Scientist: The target is a DUF5615 domain-containing protein from Pseudomonadota.

Target sequence: MKPRFKLDENLPSWAGELLRDENYDVETVLSEQLGGAVDSVILDACRAEMRVLVTLDLDFADIRAYPPKNHHGIWVLRPDQQSLHSILGLLRGATKLLATEVPDARLWIVESQRIRIRE

Starting antibody Fv, numbered sequentially along each chain: VH: EVQLVESGAEVKKPGSSVKVSCMASGGTISKAAFSWVRQAPGQGLEWMGGIIADLDYINYAQKFQGRVTITADASTSTVYMELSSLRSEDTAVYYCARVDLSVNISSSGSPKEVWGQGTTVTVSS VL: QSALTQPASLSGSPGQSITISCSGSSSYNLGNFYVSWYQQHPGKAPKLIIYDDNKRPSGVSDRLSGSKSGTTASLTISGLQAEDEADYYCSSADVTSPGVFGGGTKLTVL

A model of the two together, with the target as the first chain:
Amino acid sequence: MKPRFKLDENLPSWAGELLRDENYDVETVLSEQLGGAVDSVILDACRAEMRVLVTLDLDFADIRAYPPKNHHGIWVLRPDQQSLHSILGLLRGATKLLATEVPDARLWIVESQRIRIRE
Amino acid sequence: EVQLVESGAEVKKPGSSVKVSCMASGGTISKAAFSWVRQAPGQGLEWMGGIIADLDYINYAQKFQGRVTITADASTSTVYMELSSLRSEDTAVYYCARVDLSVNISSSGSPKEVWGQGTTVTVSS
Amino acid sequence: QSALTQPASLSGSPGQSITISCSGSSSYNLGNFYVSWYQQHPGKAPKLIIYDDNKRPSGVSDRLSGSKSGTTASLTISGLQAEDEADYYCSSADVTSPGVFGGGTKLTVL
Repeated sequence: MKPRFKLDENLPSWAGELLRDENYDVETVLSEQLGGAVDSVILDACRAEMRVLVTLDLDFADIRAYPPKNHHGIWVLRPDQQSLHSILGLLRGATKLLATEVPDARLWIVESQRIRIRE
Repeated sequence: EVQLVESGAEVKKPGSSVKVSCMASGGTISKAAFSWVRQAPGQGLEWMGGIIADLDYINYAQKFQGRVTITADASTSTVYMELSSLRSEDTAVYYCARVDLSVNISSSGSPKEVWGQGTTVTVSS
Repeated sequence: QSALTQPASLSGSPGQSITISCSGSSSYNLGNFYVSWYQQHPGKAPKLIIYDDNKRPSGVSDRLSGSKSGTTASLTISGLQAEDEADYYCSSADVTSPGVFGGGTKLTVL
């Protein structure tokens, strides 16, 4: 079963387009009128919709606040630069890893040279 | 400022191939997305495909899958589009477009999008 | 057979406002895509005038505005001028922008 994604409002529009070009189901926080919502409301929406949250916000990397067993996946992107190219490169790396790893109930910290997975 | 310089007009016979070039003058093809868009006489714009060379990302429109090949040469800062098995309905102006992907996403700056001048390809017997 | 439907032509008088629609289908929901708009004068390459549904690149007049509601995107041109006479295309943005284009709208200013 292909994972489904929800992109945080701080991600560029092209992040969603890259995932859709790979035939993933993608929603954005803005398209669901969740822009400006607190972090727990965004994650509750991801849980209800069974979506992986994709975000730049390091607050979602706190496994005590957001235990991995309680969600369908969080990808925290940590680009070397806050550029569109860097973010798209991270997403390319993460989607390639989906061939061998599942995102459900896991935190992925996505960096340019590695992806760290927490359970 | 980056400018896109496309190769000159071409006249081709049905069944042959054409390779159009798009050189990024004053810039590089790294950290950029390139697209090919064509426009037949009196018709609308038609996206053919695109490339982000340094991410190994190439995407083709379904209509052109199997006939179009997009490649890049970083040493000459040039992107190519080759269309094979030409037909008269492939007569069009072929545009390349470039978007700079190196801009900071946290700024509210507009996209840096530039277009080539267009290459007229005529397919006639 | 375009995934994005636009009216083929529209006209307006100088000083009026006009709205060009761009509709997806049930199988191509524009609510899931950011929409761009392009202006093309005869013999020239297209020019990006709206991106991310409603944002203007620098140098584009504030008489041009974009919006999106549900599966329909709209380009509104207020205070029509002769220079607005052109072809207009909506596009669902792609990672290699531009992406899928609408069929285009010829705008005539009478």

Colleague: However plausible they seem, all structures and binding effects here are computed, not measured.

Scientist: Take VH leucine 55 to phenylalanine, in CDR-H2. The leucine packs against the target's His85, Leu88 and Gly89. What happens to binding?

Colleague: Predicted binding stays put, so the baseline stands. The ring keeps those contacts and adds target Arg92, but VL Val95 and Ser97 lose some packing, which may offset the gain.

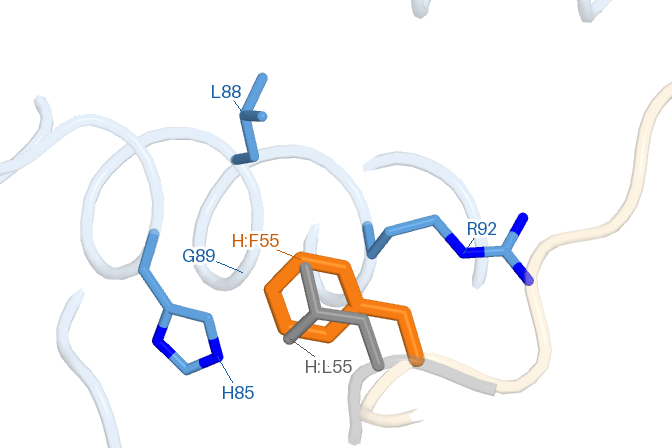
VH leucine 55 to phenylalanine by target His85, Leu88, Gly89 and Arg92, with the old side chain gray, the new one orange and the target blue. Each close-up shows one of several predicted models, with close polar atoms joined by dashes; the text follows the consensus of the predictions, so the two can differ.

Scientist: Combine that edit with VH valine 103 to proline and VL phenylalanine 33 to tyrosine. Val103 grazes target residues 82 to 84, and Phe33 lies against target Glu17 and Arg20. Tighter, looser or the same?

Colleague: Far looser in the prediction, with no reliable binding pose. Phe55 is tolerated alone, so suspicion falls on the other edits. Proline could distort CDR-H3.

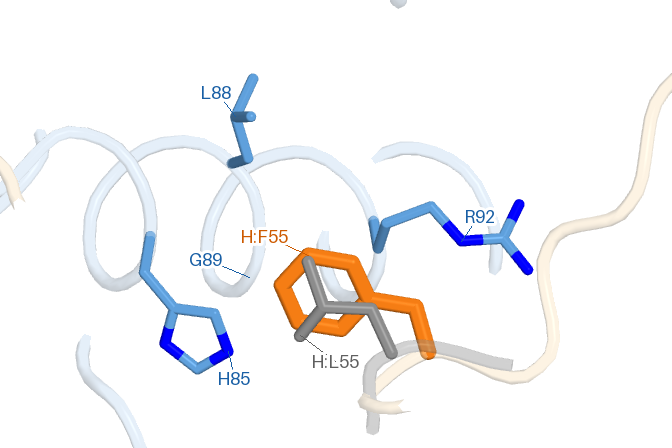
VH leucine 55 to phenylalanine, overlaid on the baseline pose near target His85, Leu88 and Arg92.

Scientist: VL Asn32, in CDR-L1, makes a backbone hydrogen bond to target Arg20. Does asparagine 32 to glutamate sacrifice strength?

Colleague: No, predicted strength is preserved, and the baseline stays. The bond survives, presumably because it doesn't depend on the side chain. The new charge sits near target Glu27, an unhelpful pairing.

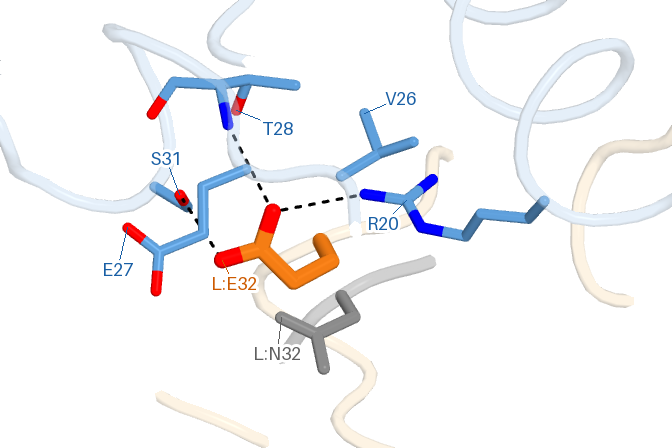
VL asparagine 32 to glutamate near target Arg20 and Glu27.

Scientist: Pair that edit with VH tyrosine 57 to arginine and VL alanine 93 to tyrosine. Tyr57 hydrogen-bonds to target Asp21 and rests on target Arg92, while Ala93 brushes target Glu17. Is the complex more or less stable?

Colleague: It's predicted to be much less stable, with no dependable pose. Arg57 might repel target Arg92, or Tyr93 might be too large. The variant can't distinguish these.

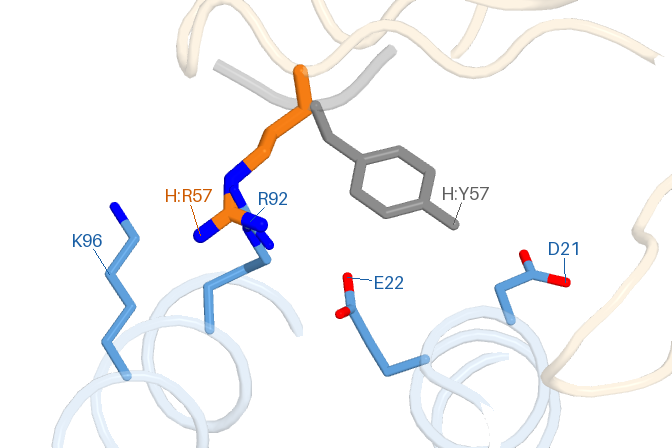
VH tyrosine 57 to arginine, overlaid on the baseline pose near target Asp21 and Arg92.

Scientist: Consider VH aspartate 54 to asparagine, VH isoleucine 105 to threonine and VL valine 95 to tryptophan. On the target, Asp54 hydrogen-bonds to His85, Ile105 covers Pro12, Gln82, Ser83, Leu84 and Ile87, and Val95 meets Trp14 and Leu18. Does binding improve?

Colleague: No, predicted binding declines sharply, and no convincing pose emerges. Threonine offers less hydrophobic surface and tryptophan needs more room, but no single edit can be blamed.

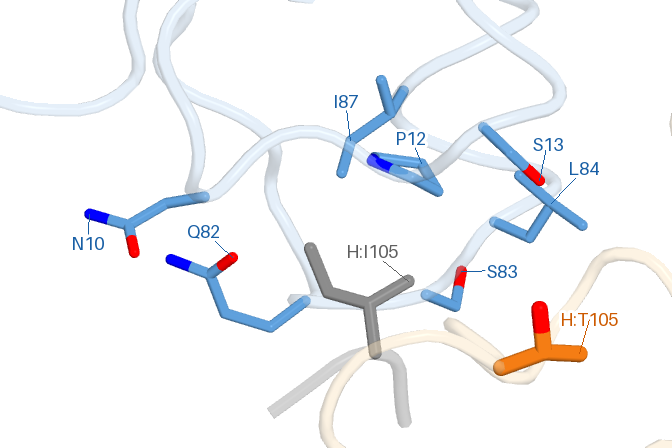
VH isoleucine 105 to threonine, overlaid on the baseline pose near target Pro12, Gln82, Leu84 and Ile87.

Scientist: VL Asp94, in CDR-L3, sits close to target Asp21. What happens with aspartate 94 to serine?

Colleague: Predicted binding increases, and this becomes the baseline. Serine hydrogen-bonds to target Asp21, so the likely benefit is trading repulsion between two acids for a compatible polar contact.

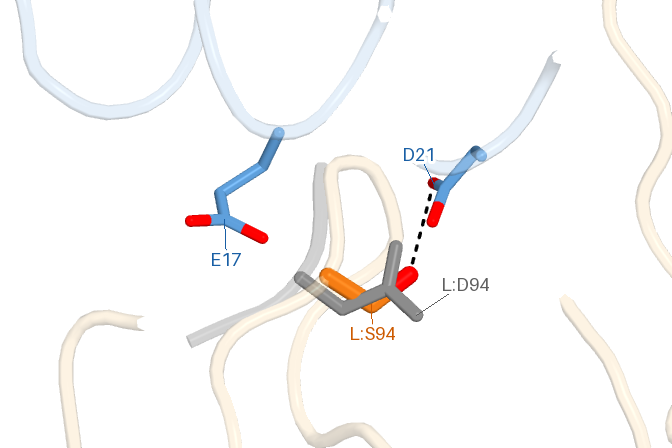
VL aspartate 94 to serine near target Glu17 and Asp21.

Scientist: Take VH valine 99 to phenylalanine, VH leucine 101 to phenylalanine and VL alanine 93 to leucine. Both CDR-H3 residues touch target Trp14, and Leu101 also packs against and backbone-bonds with target Leu84 and His85. Ala93 only skims target Glu17. Your verdict?

Colleague: Tighter, by prediction, and all three edits join the baseline. Phe101 keeps the old contacts and reaches target Leu88. Leu93 settles against target Ser13, Trp14 and Glu17, and VL Ser97 gains a hydrogen bond to that tryptophan. Phe99 makes no lasting contact. Fuller packing around Trp14 probably helps, though this variant can't apportion credit.

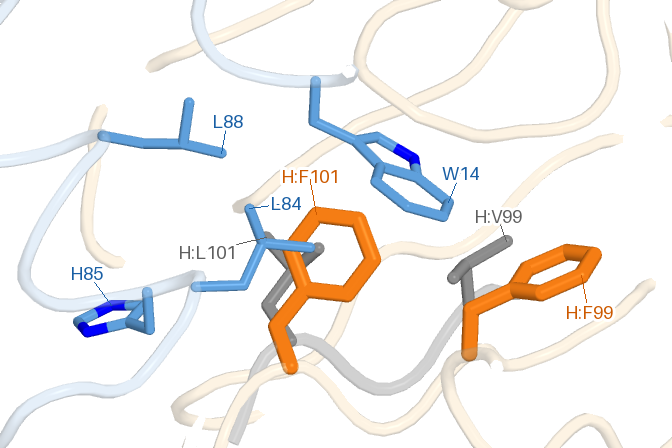
VH leucine 101 to phenylalanine and valine 99 to phenylalanine, with target Trp14, Leu84, His85 and Leu88.

Scientist: Now three VH edits: lysine 31 to tyrosine, leucine 55 to tyrosine and isoleucine 105 to alanine. The first two old residues touch target His85, and Ile105 covers target Pro12, Ser83 and Leu84. Is strength sacrificed?

Colleague: Yes, heavily in the prediction, which finds no trustworthy pose. Alanine would remove most of Ile105's packing, and two tyrosines might crowd target His85.

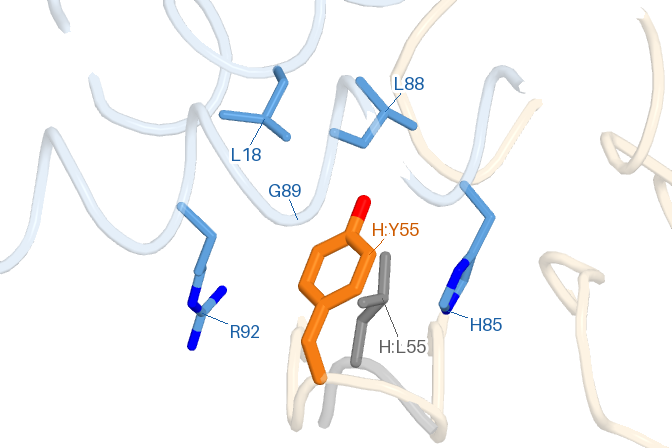
VH leucine 55 to tyrosine near target His85, Leu88, Gly89 and Arg92.

Scientist: What about VH tyrosine 57 to asparagine, phenylalanine 101 to tyrosine and isoleucine 105 to methionine? On the target, Tyr57 touches Leu18, Asp21 and Arg92, Phe101 sits among Trp14, Leu84, His85 and Leu88, and Ile105 lies over Pro12, Ser83 and Leu84. More or less stable?

Colleague: Far less stable as modelled, and the pose is unresolved. Three well-packed residues change together. One possible cost is putting a tyrosine hydroxyl into a largely hydrophobic pocket.

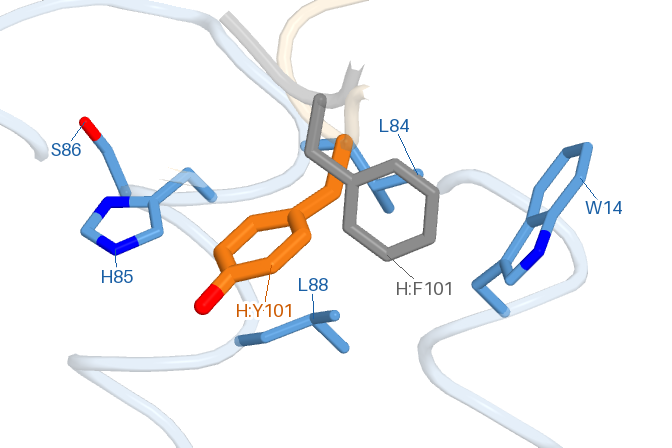
VH phenylalanine 101 to tyrosine, overlaid on the baseline pose near target Trp14, Leu84, His85 and Leu88.

Scientist: VL Leu93 contacts target Ser13, Trp14 and Glu17. Does leucine 93 to isoleucine improve on the baseline?

Colleague: No, predicted binding declines. Isoleucine touches the same residues, so the contacts don't explain it. Branching nearer the backbone may fit less comfortably.

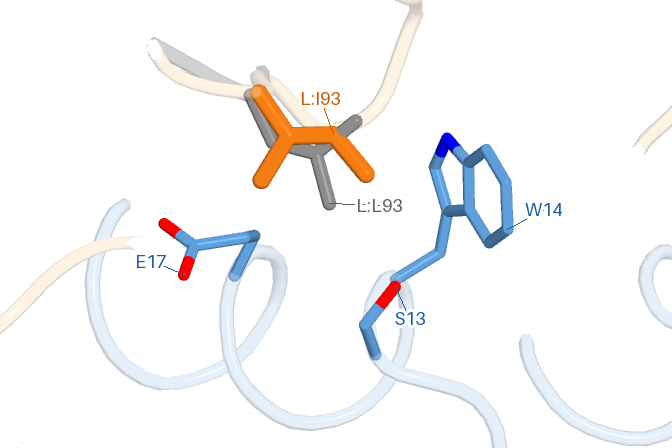
VL leucine 93 to isoleucine beside target Ser13, Trp14 and Glu17.

Scientist: Suppose we have VH phenylalanine 101 to tyrosine, VH isoleucine 105 to serine and VL tyrosine 34 to leucine. The VH pair normally flanks target Leu84, and Tyr34 rests on target Ser13. What happens?

Colleague: Predicted binding drops steeply. Tyr101 only grazes target Ser83 and Leu84, without the old backbone bonds, while Ser105 and Leu34 hold no steady contact. The added polarity in CDR-H3 may loosen its grip.

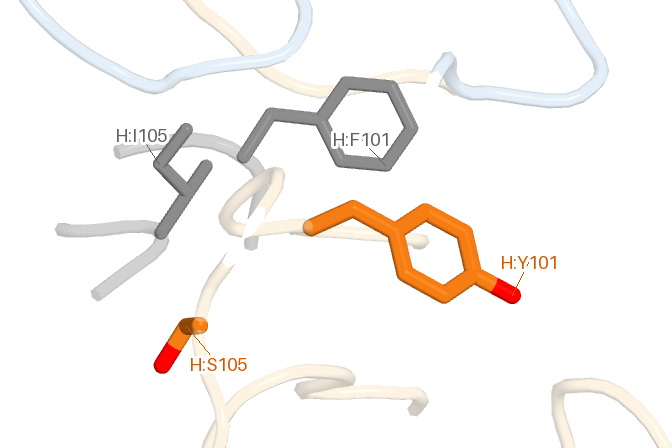
VH phenylalanine 101 to tyrosine and isoleucine 105 to serine, with the old binder overlaid on the new pose and no target residue near enough to draw.

Scientist: Consider VH serine 102 to threonine, VL aspartate 52 to leucine and VL serine 97 to glycine. Ser102 brushes target Ser83, while Asp52 and Ser97 hydrogen-bond to target Ser13 and Trp14, respectively. Tighter, looser or the same?

Colleague: About the same in the prediction, so the baseline holds. Both hydrogen bonds go, and Thr102 remains peripheral. Leu52 now packs against target Ser13 and VH Asp56 gains a salt bridge to target Lys96, which may compensate.

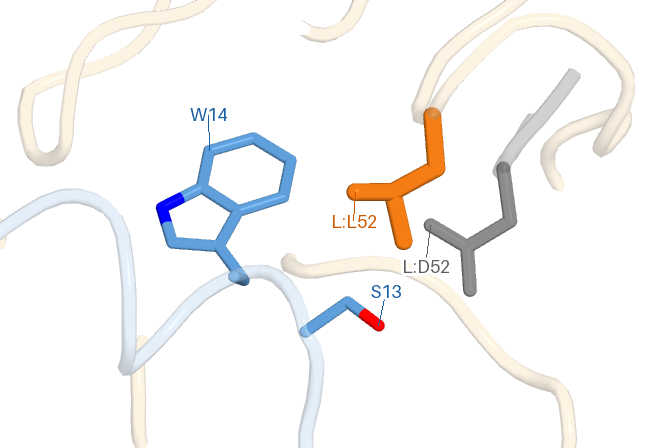
VL aspartate 52 to leucine near target Ser13 and Trp14.

Scientist: VH Leu55 lies on target His85, Leu88 and Gly89, with a backbone bond to target Arg92. Does leucine 55 to tryptophan cost strength?

Colleague: Yes, predicted strength falls. Tryptophan packs against Arg92 but loses that bond and the Gly89 contact, and VH Asp54 stops packing on target His85. The site seems to accommodate one ring more easily than two.

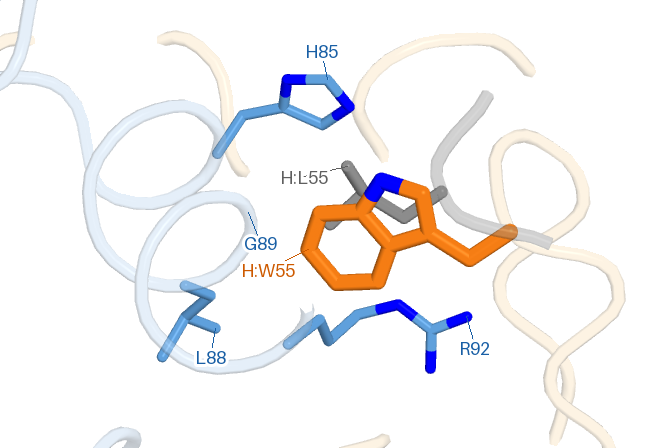
VH leucine 55 to tryptophan near target His85, Leu88, Gly89 and Arg92.

Scientist: Combine VH leucine 55 to phenylalanine, VL phenylalanine 33 to proline and VL leucine 93 to isoleucine. Leu55 and Leu93 have the contacts we've discussed, and Phe33 now only skims target Glu17. More or less stable?

Colleague: Less stable, as computed. All three positions keep their partners, and Phe55 adds packing on target Arg92, but VL Val95 loses target Glu17. Ile93 is unfavorable alone and could account for the decline.

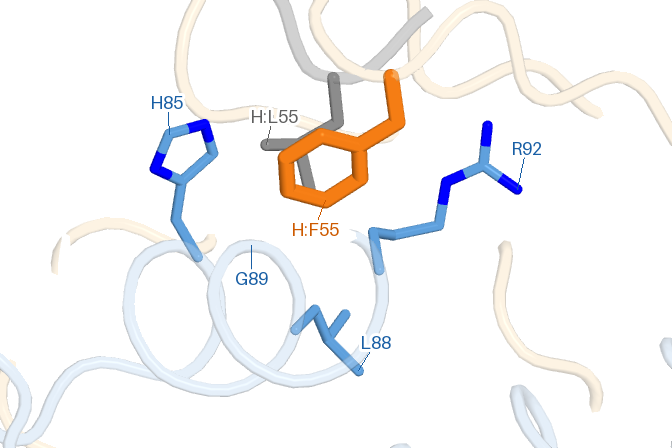
VH leucine 55 to phenylalanine beside target His85, Leu88, Gly89 and Arg92.

Scientist: Take VH aspartate 56 to tryptophan, VH serine 102 to valine and VL valine 95 to tyrosine. On the target, Asp56 makes a backbone bond to Arg92, Ser102 brushes Ser83, and Val95 packs against Glu17 and Leu18. Does binding improve?

Colleague: No, predicted binding is far weaker, and the antibody adopts a different pose. Tyr95 meets target Glu111, Ser112 and Gln113, Val102 meets target Leu97 and Ile117, and Trp56 grazes target Lys96. The bulkier residues may not fit the original arrangement.

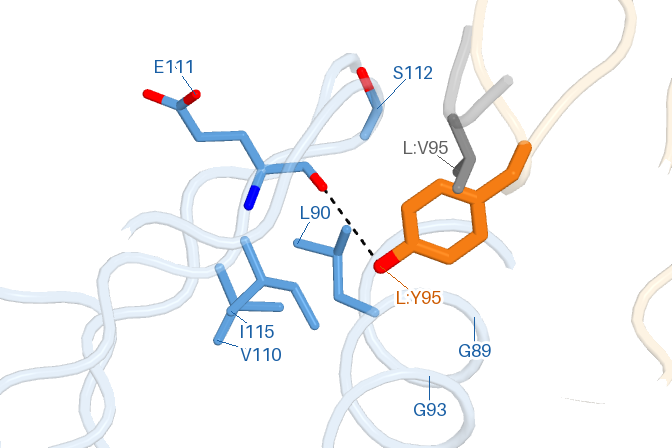
VL valine 95 to tyrosine near target Glu111 and Ser112, with the old binder overlaid on the new pose.

Scientist: What happens with VL leucine 93 to alanine, where the leucine spans target Ser13, Trp14 and Glu17?

Colleague: Predicted binding decreases greatly. Alanine reaches only Glu17. VL Ser97 loses its bond to target Trp14, and VH Phe101 its backbone bond to target Leu84. This reversal isolates Leu93 as important in this baseline, probably because it fills space beside Trp14.

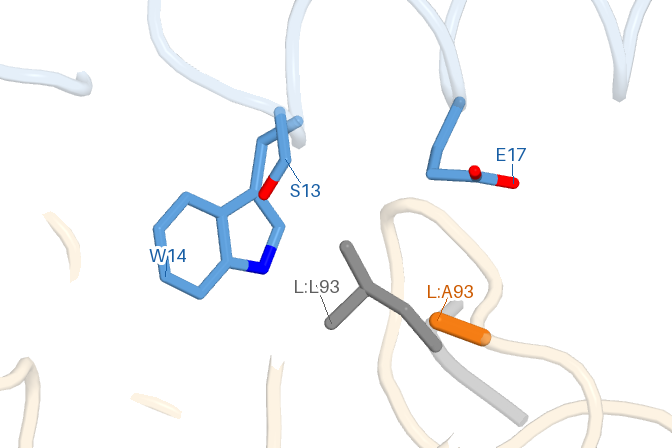
VL leucine 93 to alanine beside target Ser13, Trp14 and Glu17.

Scientist: In this baseline, VL Ser94 only lightly touches target Trp14 and Glu17. Your verdict on serine 94 to histidine?

Colleague: Looser, according to the prediction. Histidine skims those residues and target Asp21 without bonding to them. The contacts give no clear cause, though a small side chain may simply fit better.

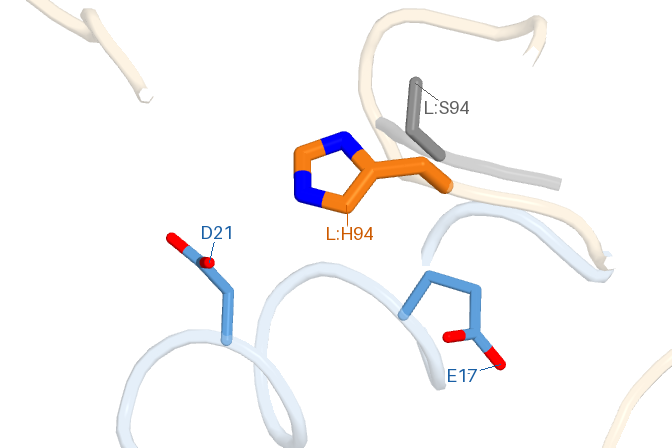
VL serine 94 to histidine near target Glu17 and Asp21.

Scientist: Which design is best overall?

Colleague: The one carrying VH valine 99 to phenylalanine, VH leucine 101 to phenylalanine, VL alanine 93 to leucine and VL aspartate 94 to serine. It's predicted to bind far better than the start, with a confidently modelled interface.

Its sequence: VH: EVQLVESGAEVKKPGSSVKVSCMASGGTISKAAFSWVRQAPGQGLEWMGGIIADLDYINYAQKFQGRVTITADASTSTVYMELSSLRSEDTAVYYCARFDFSVNISSSGSPKEVWGQGTTVTVSS VL: QSALTQPASLSGSPGQSITISCSGSSSYNLGNFYVSWYQQHPGKAPKLIIYDDNKRPSGVSDRLSGSKSGTTASLTISGLQAEDEADYYCSSLSVTSPGVFGGGTKLTVL

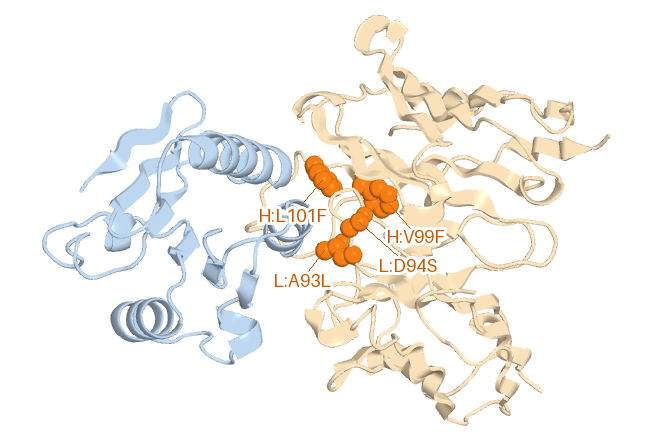
The whole final complex, with the target pale blue, the binder pale orange and side chains that differ from the start as orange spheres.

Scientist: So what does this target want from a binder?

Colleague: The predictions favor close hydrophobic packing around its Trp14, Leu84, His85 and Leu88. That means leucine at VL 93, in preference to isoleucine or alanine, and a nonpolar residue such as phenylalanine at VH 101, whose backbone also bonds to the target. VH 55 suits leucine or phenylalanine. Near target Asp21, a small, neutral serine at VL 94 does better than aspartate or histidine.

They also favor keeping VH Tyr57, VH Ile105 and VL Val95. Every variant altering these fares far worse, though always with other edits present. They disfavor tryptophan at VH 55 and, less certainly, tyrosine at VH 101 and large aromatics at VL 95.